# Fitting an antibody Fv to the strands of a BIG2 domain-containing protein

This site, on a BIG2 domain-containing protein from Gemmatimonadota, posed a problem of mixed chemistry. Its strands and loops set hydrophobic side chains among polar groups and arginines, so a binder had to cover nonpolar surface without leaving buried polar atoms unpaired. All structures and binding outcomes here were computed, and none was measured.

Target sequence: MTYTFKLARRLASNHRLASLVLLAALGACGGSSPTGSDSTPPPVTATSGWLTVQLATPNSDDGAVQFAVSGPGVDSIRTVSPYSGHAMVAVSGSGHLVVTGSIASGVVARVWVRDVSKASQVTASVRAAAVRNTYGLQDVSAYRALVVR

Starting Fv: VH: DVQLQESGPSLVKPSQTLSLTCSVTGDSIKNRFWSWIRKFPGNRLEYMGYVLDEEDIEYNPSLKSRISITRDTSKNQYYLDLNSVTTEDTATYYCANYDHDYWGQGTLVTVSA VL: DIVLTQSPATLSVTPGNSVSLSCRASQSVDLFLHWYQQKSHESPRLLIKYSSQRNSGIPSRFRGRGRGTRFRLSINSVETEDFGMYFCQQFPRTPRTFGGGTKLEIK

Structure prediction before any mutation:
């Protein structure tokens, strides 16, 4: 059993979060693309590194928050202590992240990118949020997410 | 309850390396971001940088050629090294977590001949 | 670098009166701005995070608001323990920067 299926089952009591996880899983099947075209990427001297995902939430009772992360060179996403979670980055370069725990405003994850100089082009947005323990859905219109170097 | 405490010399000569230690108690430094901030005479604060682990470190660009922030998880400590100091590096140095809700007491370092 | 301009530089107030401190950013920082208090011979203390969220243990007389480039910290009914320096800090843009501070002093 993969973490993707295990997490999807735990979040399936909330169909909005389950739907987002399922779509990202399907998107991960992109094979090697014809990037062998002569459209060359930027020089290989780029410096890879971690960026942080910051969350600002108006609520004190968040138990799960789901994010979309996208931008040039996004490769992988990991949660940071004290949070648990799951992340997947599709071949298209779209990433998704689910963070669980007693969530507060602050750093919730880090994103590995192939070129930290492009950090300002990496974005995060909140897709869904759920109340701790009950997983009732929260209105996310006042939530904000930011990727910071 | 997390506590931070700076230690190191209070007087450093120009051109030397300023080296400070932050000792953390009440929680592990693993998988958490830790930072250094300094306050100059005249109440100007400057963010110096952070460390999470050996692959996730960021410095203020103005200091990038001279600064190193490292850690030792077995001692639950993290460190500041600032090379080639001048009198303009005289400041009170603080360690703090990344979100800045825990601060050390601060240590005044004077750079003087 | 994002410059945070705090005004006034010094604010003299009689205990019991209310005050408002200003922080202006040279570029938008959305709501990603913190406020700190520093009393004499103490370390900075985080008061308000994310523009308006009081940190744990901060009295309700401290209130923050603002988004974008203009931010305010209000202190209703100033108490004697409130005198000291107040700083704002932004973190969406590298390097993270602090304002020059407002000194709150007894009138």
């Amino acid at each position: 059993m993969t973490y993707t299926f295990k997490l999807a089952r735990r979040l399936a009591s909330n169909h909005r979060l389950a739907s987002l996880v399922l779509l990202a899983a399907l998107g991960a099947c992109g094979g090697s693309s014809p990037t062998g075209s002569d459209s060359t990427p930027p020089p290989v001297t780029a410096t890879s590194g971690w960026l942080t995902v910051q969350l600002a939430t108006p609520n004190s009772d968040d138990g799960a928050v789901q994010f979309a992360v996208s931008g040039p060179g996004v490769d992988s996403i990991r949660t940071v202590s004290p949070y648990s979670g799951h992340a997947m980055v599709a071949v298209s370069g779209s990433g998704h992240l689910v963070v669980t725990g007693s969530i507060a405003s602050g750093v919730v994850a880090r994103v590995w990118v192939r070129d930290v100089s492009k950090a300002s082009q990496v974005t995060a947005s909140v897709r869904a949020a759920a109340v701790r323990n009950t997983y009732g859905l929260q209105d996310v219109s006042a939530y904000r997410a930011l990727v910071v170097r | 309850d997390v506590q931070l405490q700076e230690s190191g010399p209070s007087l450093v000569k120009p051109s030397q390396t300023l080296s400070l230690t932050c000792s953390v108690t009440g929680d592990s430094i693993k998988n958490r971001f830790w930072s250094w901030i300094r306050k100059f005479p005249g109440n100007r604060l400057e963010y110096m940088g952070y460390v999470l682990d050996e692959e996730d470190i960021e410095y203020n660009p103005s200091l990038k050629s001279r600064i190193s922030i490292t850690r030792d998880t077995s001692k639950n400590q993290y460190y500041l090294d600032l090379n080639s100091v001048t009198t303009e590096d005289t400041a009170t140095y603080y360690c703090a977590n990344y979100d800045h809700d825990y601060w050390g007491q601060g240590t005044l370092v004077t750079v003087s001949a | 670098d994002i410059v945070l301009t705090q005004s006034p530089a010094t604010l003299s107030v009689t205990p019991g009166n209310s005050v408002s401190l200003s922080c202006r950013a040279s570029q938008s920082v959305d709501l990603f701005l913190h406020w700190y208090q520093q009393k004499s011979h103490e370390s900075p203390r985080l008061l308000i995070k994310y523009s308006s969220q009081r940190n744990s243990g901060i009295p309700s007389r401290f209130r923050g608001r603002g988004r974008g480039t203009r931010f305010r910290l209000s202190i209703n009914s100033v108490e004697t323990e409130d005198f000291g320096m107040y700083f704002c800090q932004q973190f969406p843009r590298t390097p993270r920067t602090f304002g020059g501070g407002t000194k709150l002093e007894i009138k």

Numbering is sequential along each chain and follows no antibody scheme, with binder residues marked VH or VL. In the starting model, VH lay against target Trp50, Thr52, Val107, Arg110 and Arg149, while VL covered the area around target Gln54, Ser105, Arg144 and Leu146. Each mutant was made from the baseline, the best design up to that point, and compared with it.

## 1. VL Thr94Lys

With VL Thr94Lys, the binder was predicted to hold the target less firmly. The CDR-L3 threonine had only grazed target Arg149, and the mutant could not be placed reliably. Repulsion between lysine and arginine was a possible cause. Threonine stayed.

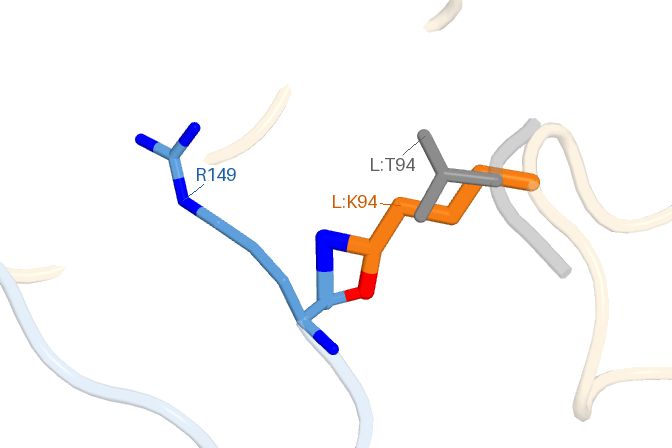
VL Thr94Lys near target Arg149, with the old side chain in gray, the new one in orange and the target in blue. These views use one predicted model apiece and draw its polar contacts as dashes; the text follows the consensus of the predictions, so the two can differ.

## 2. VH Glu55Tyr

VH Glu55Tyr was probably indistinguishable from the baseline in predicted binding. Glutamate and tyrosine alike just brushed target Trp50, suggesting that this CDR-H2 position was too peripheral for either charge or ring to matter. The edit was not kept.

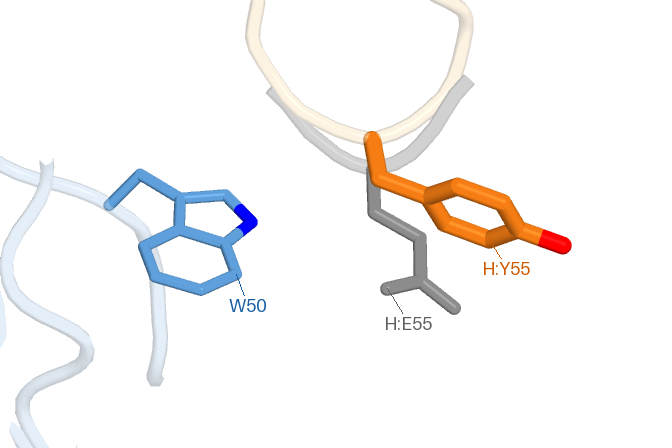
VH Glu55Tyr beside target Trp50.

## 3. VL Pro92Ala

Given VL Pro92Ala, predicted binding rose sharply. The CDR-L3 proline had rested on target Leu146, whereas alanine only skimmed target Leu146 and Val148. Elsewhere, VL Leu31 gained packing against target Ala56. Lighter local contact hardly explained so large a gain, but removing the proline ring may have let the loop and its neighbours settle better. This mutant became the baseline.

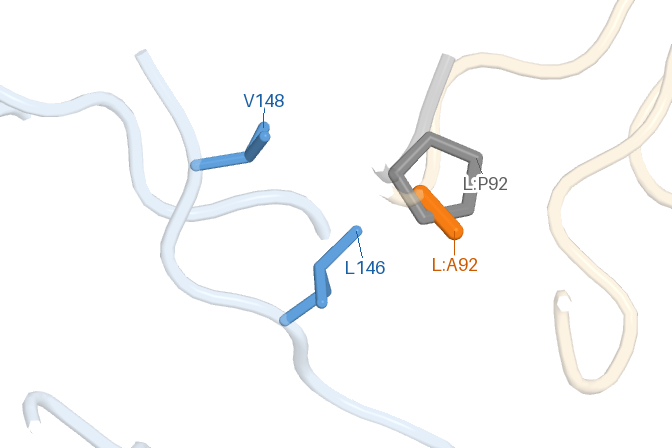
VL Pro92Ala with target Leu146 and Val148.

## 4. VL Phe91Thr

As for VL Phe91Thr, the binder ended up binding far better in the prediction. The CDR-L3 phenylalanine had lain against target Gln54, while threonine hydrogen-bonded to it through both backbone and side chain. A small hydroxyl-bearing residue probably suited the glutamine amide better than a nonpolar ring did. Across the interface, VH Asn31 gained packing against target Val80 and hydrogen bonds to target Ser81. The edit joined VL Pro92Ala in the baseline.

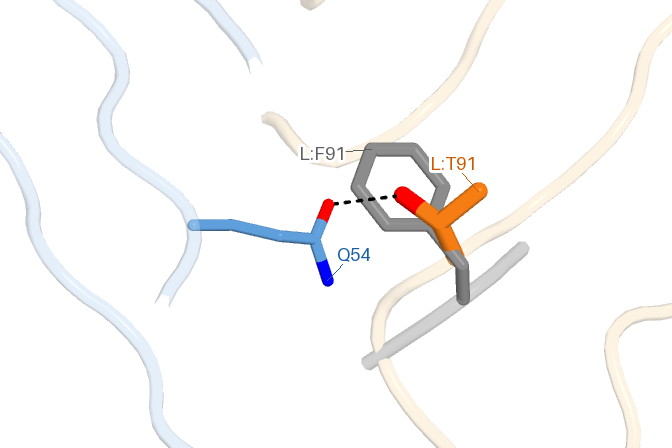
VL Phe91Thr beside target Gln54.

## 5. VH Ile29Val

Against the target, the VH Ile29Val mutant was predicted to perform far worse than the baseline. Neither residue made steady target contact, yet nearby VH Asn31 lost its hold on target Val80 and Ser81. Isoleucine's extra carbon may have supported the shape of CDR-H1 from within, and isoleucine was retained.

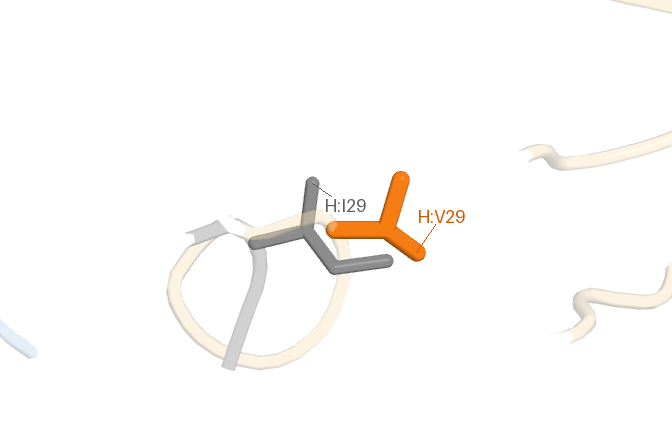
VH Ile29Val, with no target residue close enough to be drawn.

## 6. VH Phe33Trp

With VH Phe33Trp, the modelled binder held the target much less firmly. Both CDR-H1 rings sat against target Thr52, Val80 and Val107. VL Asp30 gained packing against target Arg144, but VH Asn31 came away from target Val80 and Ser81, perhaps because the larger indole displaced the loop. The edit was dropped.

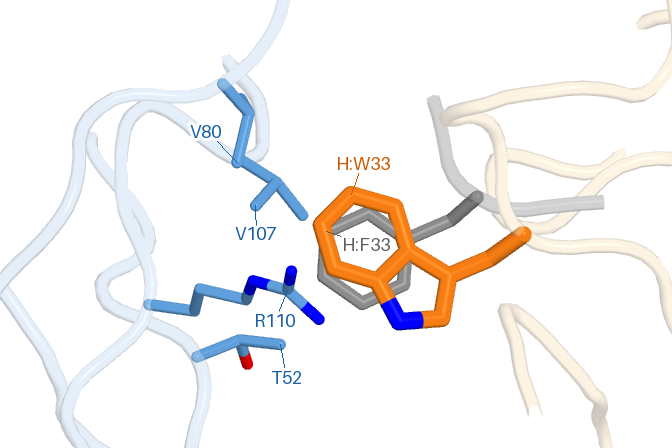
VH Phe33Trp among target Thr52, Val80, Val107 and Arg110.

## 7. VL Tyr50His

VL Tyr50His was, by prediction, probably looser than the baseline. The CDR-L2 tyrosine had hydrogen-bonded to target Gln54 and covered target Ala56, Ser105 and Gly106. The shorter histidine kept only the Ala56 and Ser105 contacts. VH Asn31 also lost a hydrogen bond to target Ser81, and VL Phe32 left target Gln54. Whether these losses caused the decline was unclear. Tyrosine stayed.

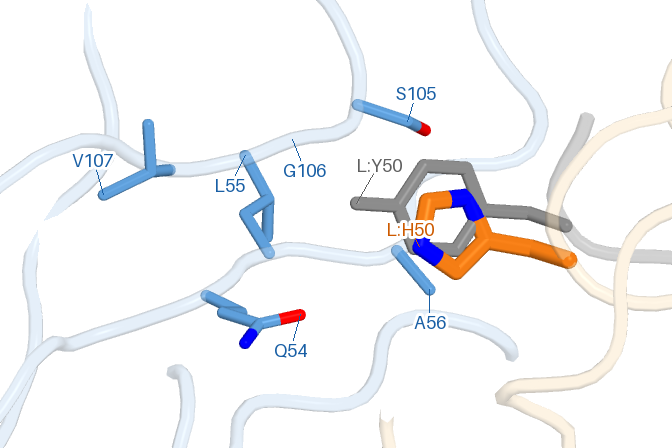
VL Tyr50His with target Gln54, Ala56, Ser105 and Gly106.

## 8. VH Asp99Ala

Given VH Asp99Ala, computed binding dropped steeply. The CDR-H3 aspartate had nestled against target Gly106 and hydrogen-bonded to the backbone of target Val107. Alanine, whose side chain cannot accept a hydrogen bond, made no lasting contact. VH Asn31 and Arg32 also lost contacts around target Val80 and Ser81, suggesting that the aspartate helped seat VH. The edit was discarded.

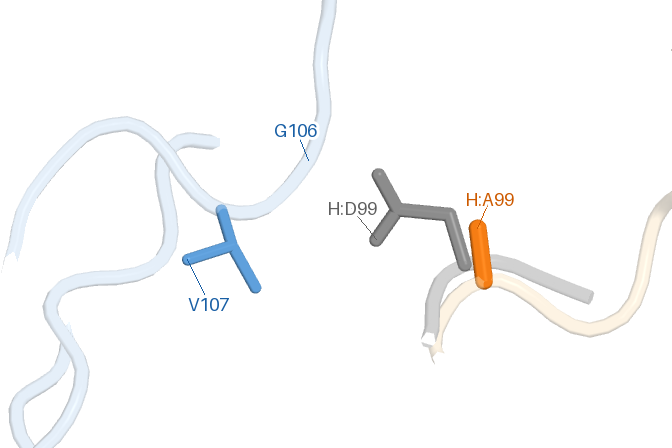
VH Asp99Ala beside target Gly106 and Val107.

## 9. VL Thr94Asp

As for VL Thr94Asp, the binder was expected to bind about as well as before. In this baseline, threonine hydrogen-bonded to the backbone of target Arg149. Aspartate leaned on that residue instead, without forming a salt bridge. The exchange appeared even, and threonine stayed.

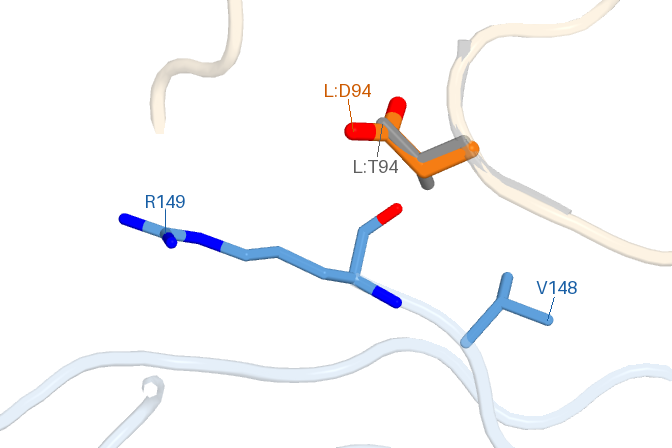
VL Thr94Asp near target Val148 and Arg149.

## 10. VH Asp99Pro

The VH Asp99Pro mutant performed worse against the target than the baseline in the prediction. Proline only grazed target Val107, giving up the bond to its backbone, and VH contacts with target Ser81 and Arg110 were disturbed. New contacts, including a hydrogen bond from VL Arg96 to the backbone of target Arg149, may have made the loss milder than with alanine. Aspartate was retained.

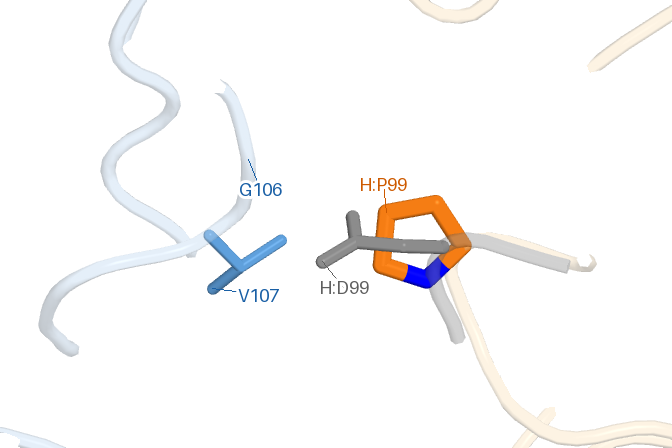
VH Asp99Pro beside target Gly106 and Val107.

## 11. VL Asp30Trp

With VL Asp30Trp, the binder was predicted to hold the target far less firmly. The CDR-L1 aspartate had formed a salt bridge with target Arg144. The mutant yielded no trustworthy bound arrangement, so lost charge pairing and added bulk remained only possible explanations. The baseline stood.

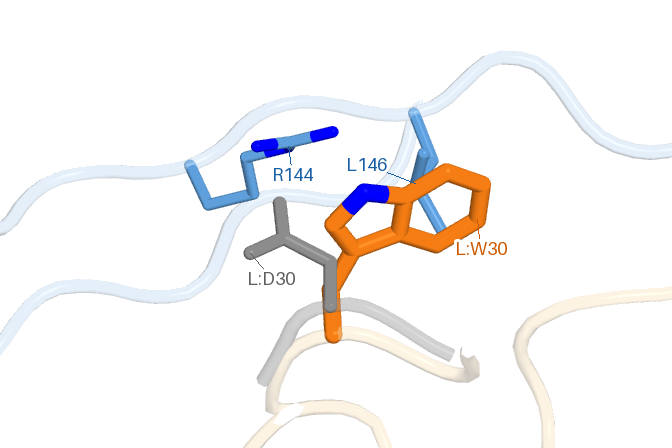
VL Asp30Trp near target Arg144 and Leu146.

## 12. VH Asp56Ile

VH Asp56Ile was probably far looser than the baseline, as modelled. The CDR-H2 aspartate had touched target Trp50 and formed a salt bridge with target Arg110. Isoleucine lay against both but could not pair with the charge, and VH Asn31 lost its hydrogen bonds to target Ser81. Hydrophobic contact seemed a poor substitute, even with a new hydrogen bond from VH Tyr98 to target Gln54. Aspartate stayed.

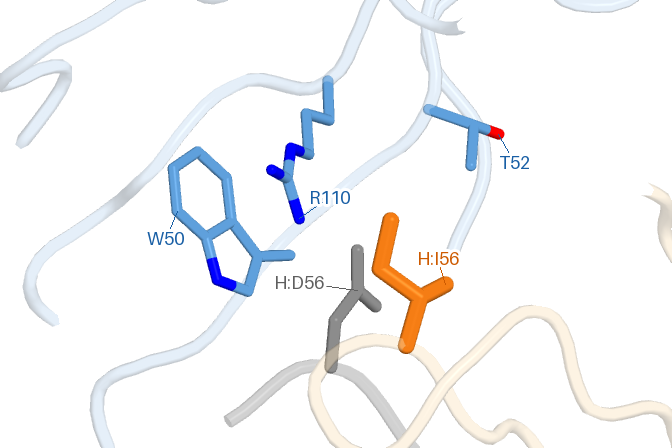
VH Asp56Ile with target Trp50, Thr52 and Arg110.

## 13. VH Asn31Ala

Given VH Asn31Ala, predicted binding fell sharply. The CDR-H1 asparagine had rested against target Val80 and bonded to target Ser81 through side chain and backbone. Alanine scarcely reached that serine, and even the backbone bond disappeared. VH Arg32, Tyr98 and Asp99 lost contacts too, so the amide probably helped position more than its own residue. The edit was not kept.

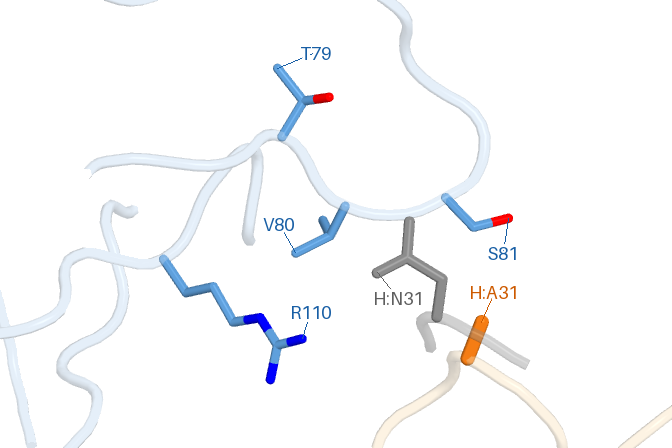
VH Asn31Ala with target Thr79, Val80, Ser81 and Arg110.

## 14. VL Tyr50Asn

As for VL Tyr50Asn, the modelled binder ended up binding about as well as before. Asparagine kept only the contact with target Ala56, losing tyrosine's hydrogen bond to target Gln54. VH Asn31 and VL Phe32 suffered the same losses as with histidine, so those losses alone could not explain the histidine result. New packing of VL Lys49 against target Ser105 may have compensated here. The baseline kept tyrosine.

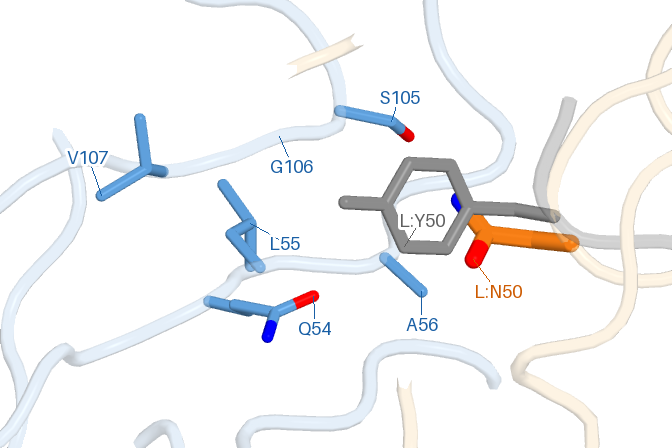
VL Tyr50Asn with target Gln54, Ala56, Ser105 and Gly106.

## 15. VH Leu52Thr

Against the target, the VH Leu52Thr mutant was computed to perform far worse than the baseline. The CDR-H2 leucine had pressed against target Arg110, whereas the shorter, more polar threonine made no stable contact. VH Asn31 also let go of target Val80 and Ser81. Leucine may have steadied the arginine for its acidic partners, and it was retained.

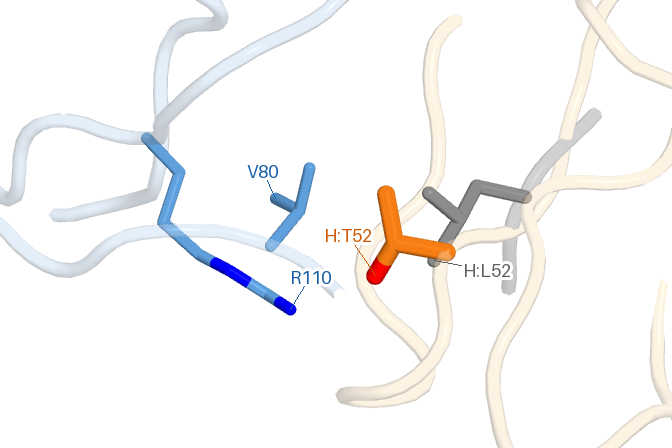
VH Leu52Thr near target Val80 and Arg110.

## 16. VL Asp30Tyr

With VL Asp30Tyr, the binder's predicted hold on the target was much weaker. Like tryptophan, tyrosine removed the charge that had paired with target Arg144, and the complex could not be modelled with confidence. Since both replacements were large and neutral, the effects of size and charge could not be separated. Aspartate stayed.

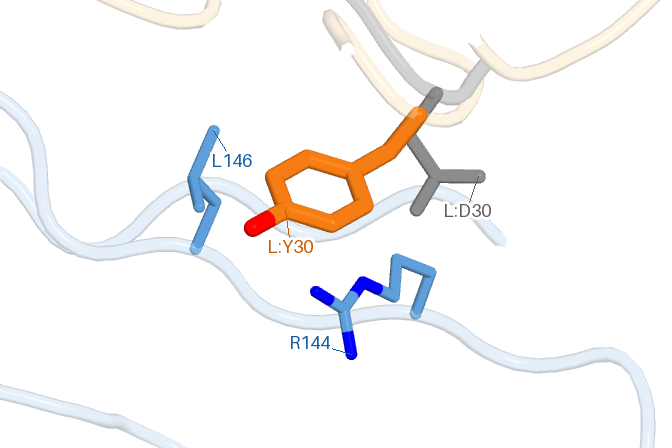
VL Asp30Tyr near target Arg144 and Leu146.

## 17. VL Phe32Tyr

VL Phe32Tyr was probably much looser than the baseline, according to the prediction. The CDR-L1 phenylalanine had lain against target Gln54, Arg144 and Leu146. Tyrosine kept the glutamine and leucine contacts but lost the arginine. Its hydroxyl gained no hydrogen bond to the target and may have been crowded or costly to bury. The edit was dropped.

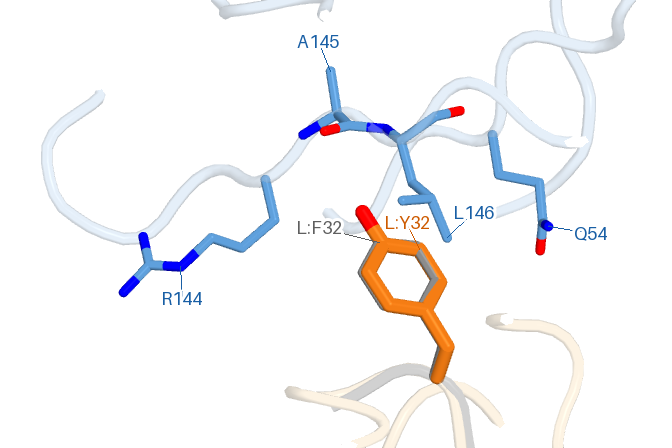
VL Phe32Tyr among target Gln54, Arg144, Ala145 and Leu146.

## The final design and what the target favored

The best design carried VL Phe91Thr/Pro92Ala and was predicted to bind far better than the starting Fv.

Final Fv: VH: DVQLQESGPSLVKPSQTLSLTCSVTGDSIKNRFWSWIRKFPGNRLEYMGYVLDEEDIEYNPSLKSRISITRDTSKNQYYLDLNSVTTEDTATYYCANYDHDYWGQGTLVTVSA VL: DIVLTQSPATLSVTPGNSVSLSCRASQSVDLFLHWYQQKSHESPRLLIKYSSQRNSGIPSRFRGRGRGTRFRLSINSVETEDFGMYFCQQTARTPRTFGGGTKLEIK

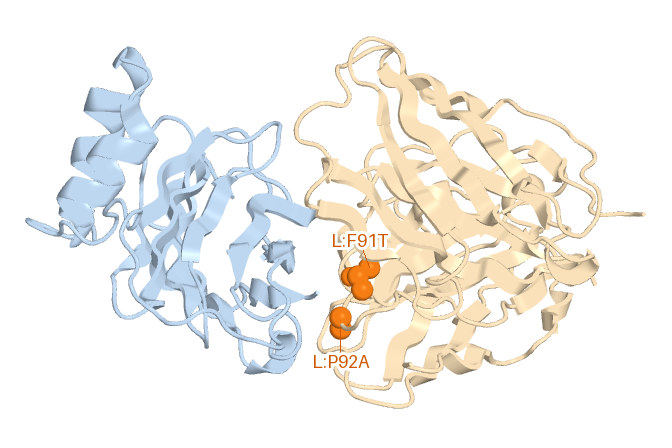
The whole final complex, with the target in pale blue, the binder in pale orange and the VL Phe91Thr/Pro92Ala side chains as orange spheres.

The predictions favored small residues in CDR-L3: alanine at VL 92 and, on that background, threonine at VL 91 to hydrogen-bond with target Gln54. They favored acids facing the arginines, with VL Asp30 at target Arg144 and VH Asp56 at target Arg110, the latter flanked by nonpolar VH Leu52. VH Asp53 and Glu58 also formed salt bridges but were never varied.

Short polar side chains were preferred at VH Asn31, facing target Ser81, and VH Asp99, facing the backbone of target Val107. VH Ile29 was favored over valine despite making no steady contact. Phenylalanine suited both VH 33, over target Val107, and VL 32, over target Leu146.

There was some latitude for tyrosine at VH 55, aspartate but not lysine at VL 94, and asparagine but not histidine at VL 50. Otherwise, the predictions argued against enlarging the two phenylalanines, trimming VH Ile29, Asn31 or Leu52, and trading the interface aspartates for nonpolar or aromatic side chains.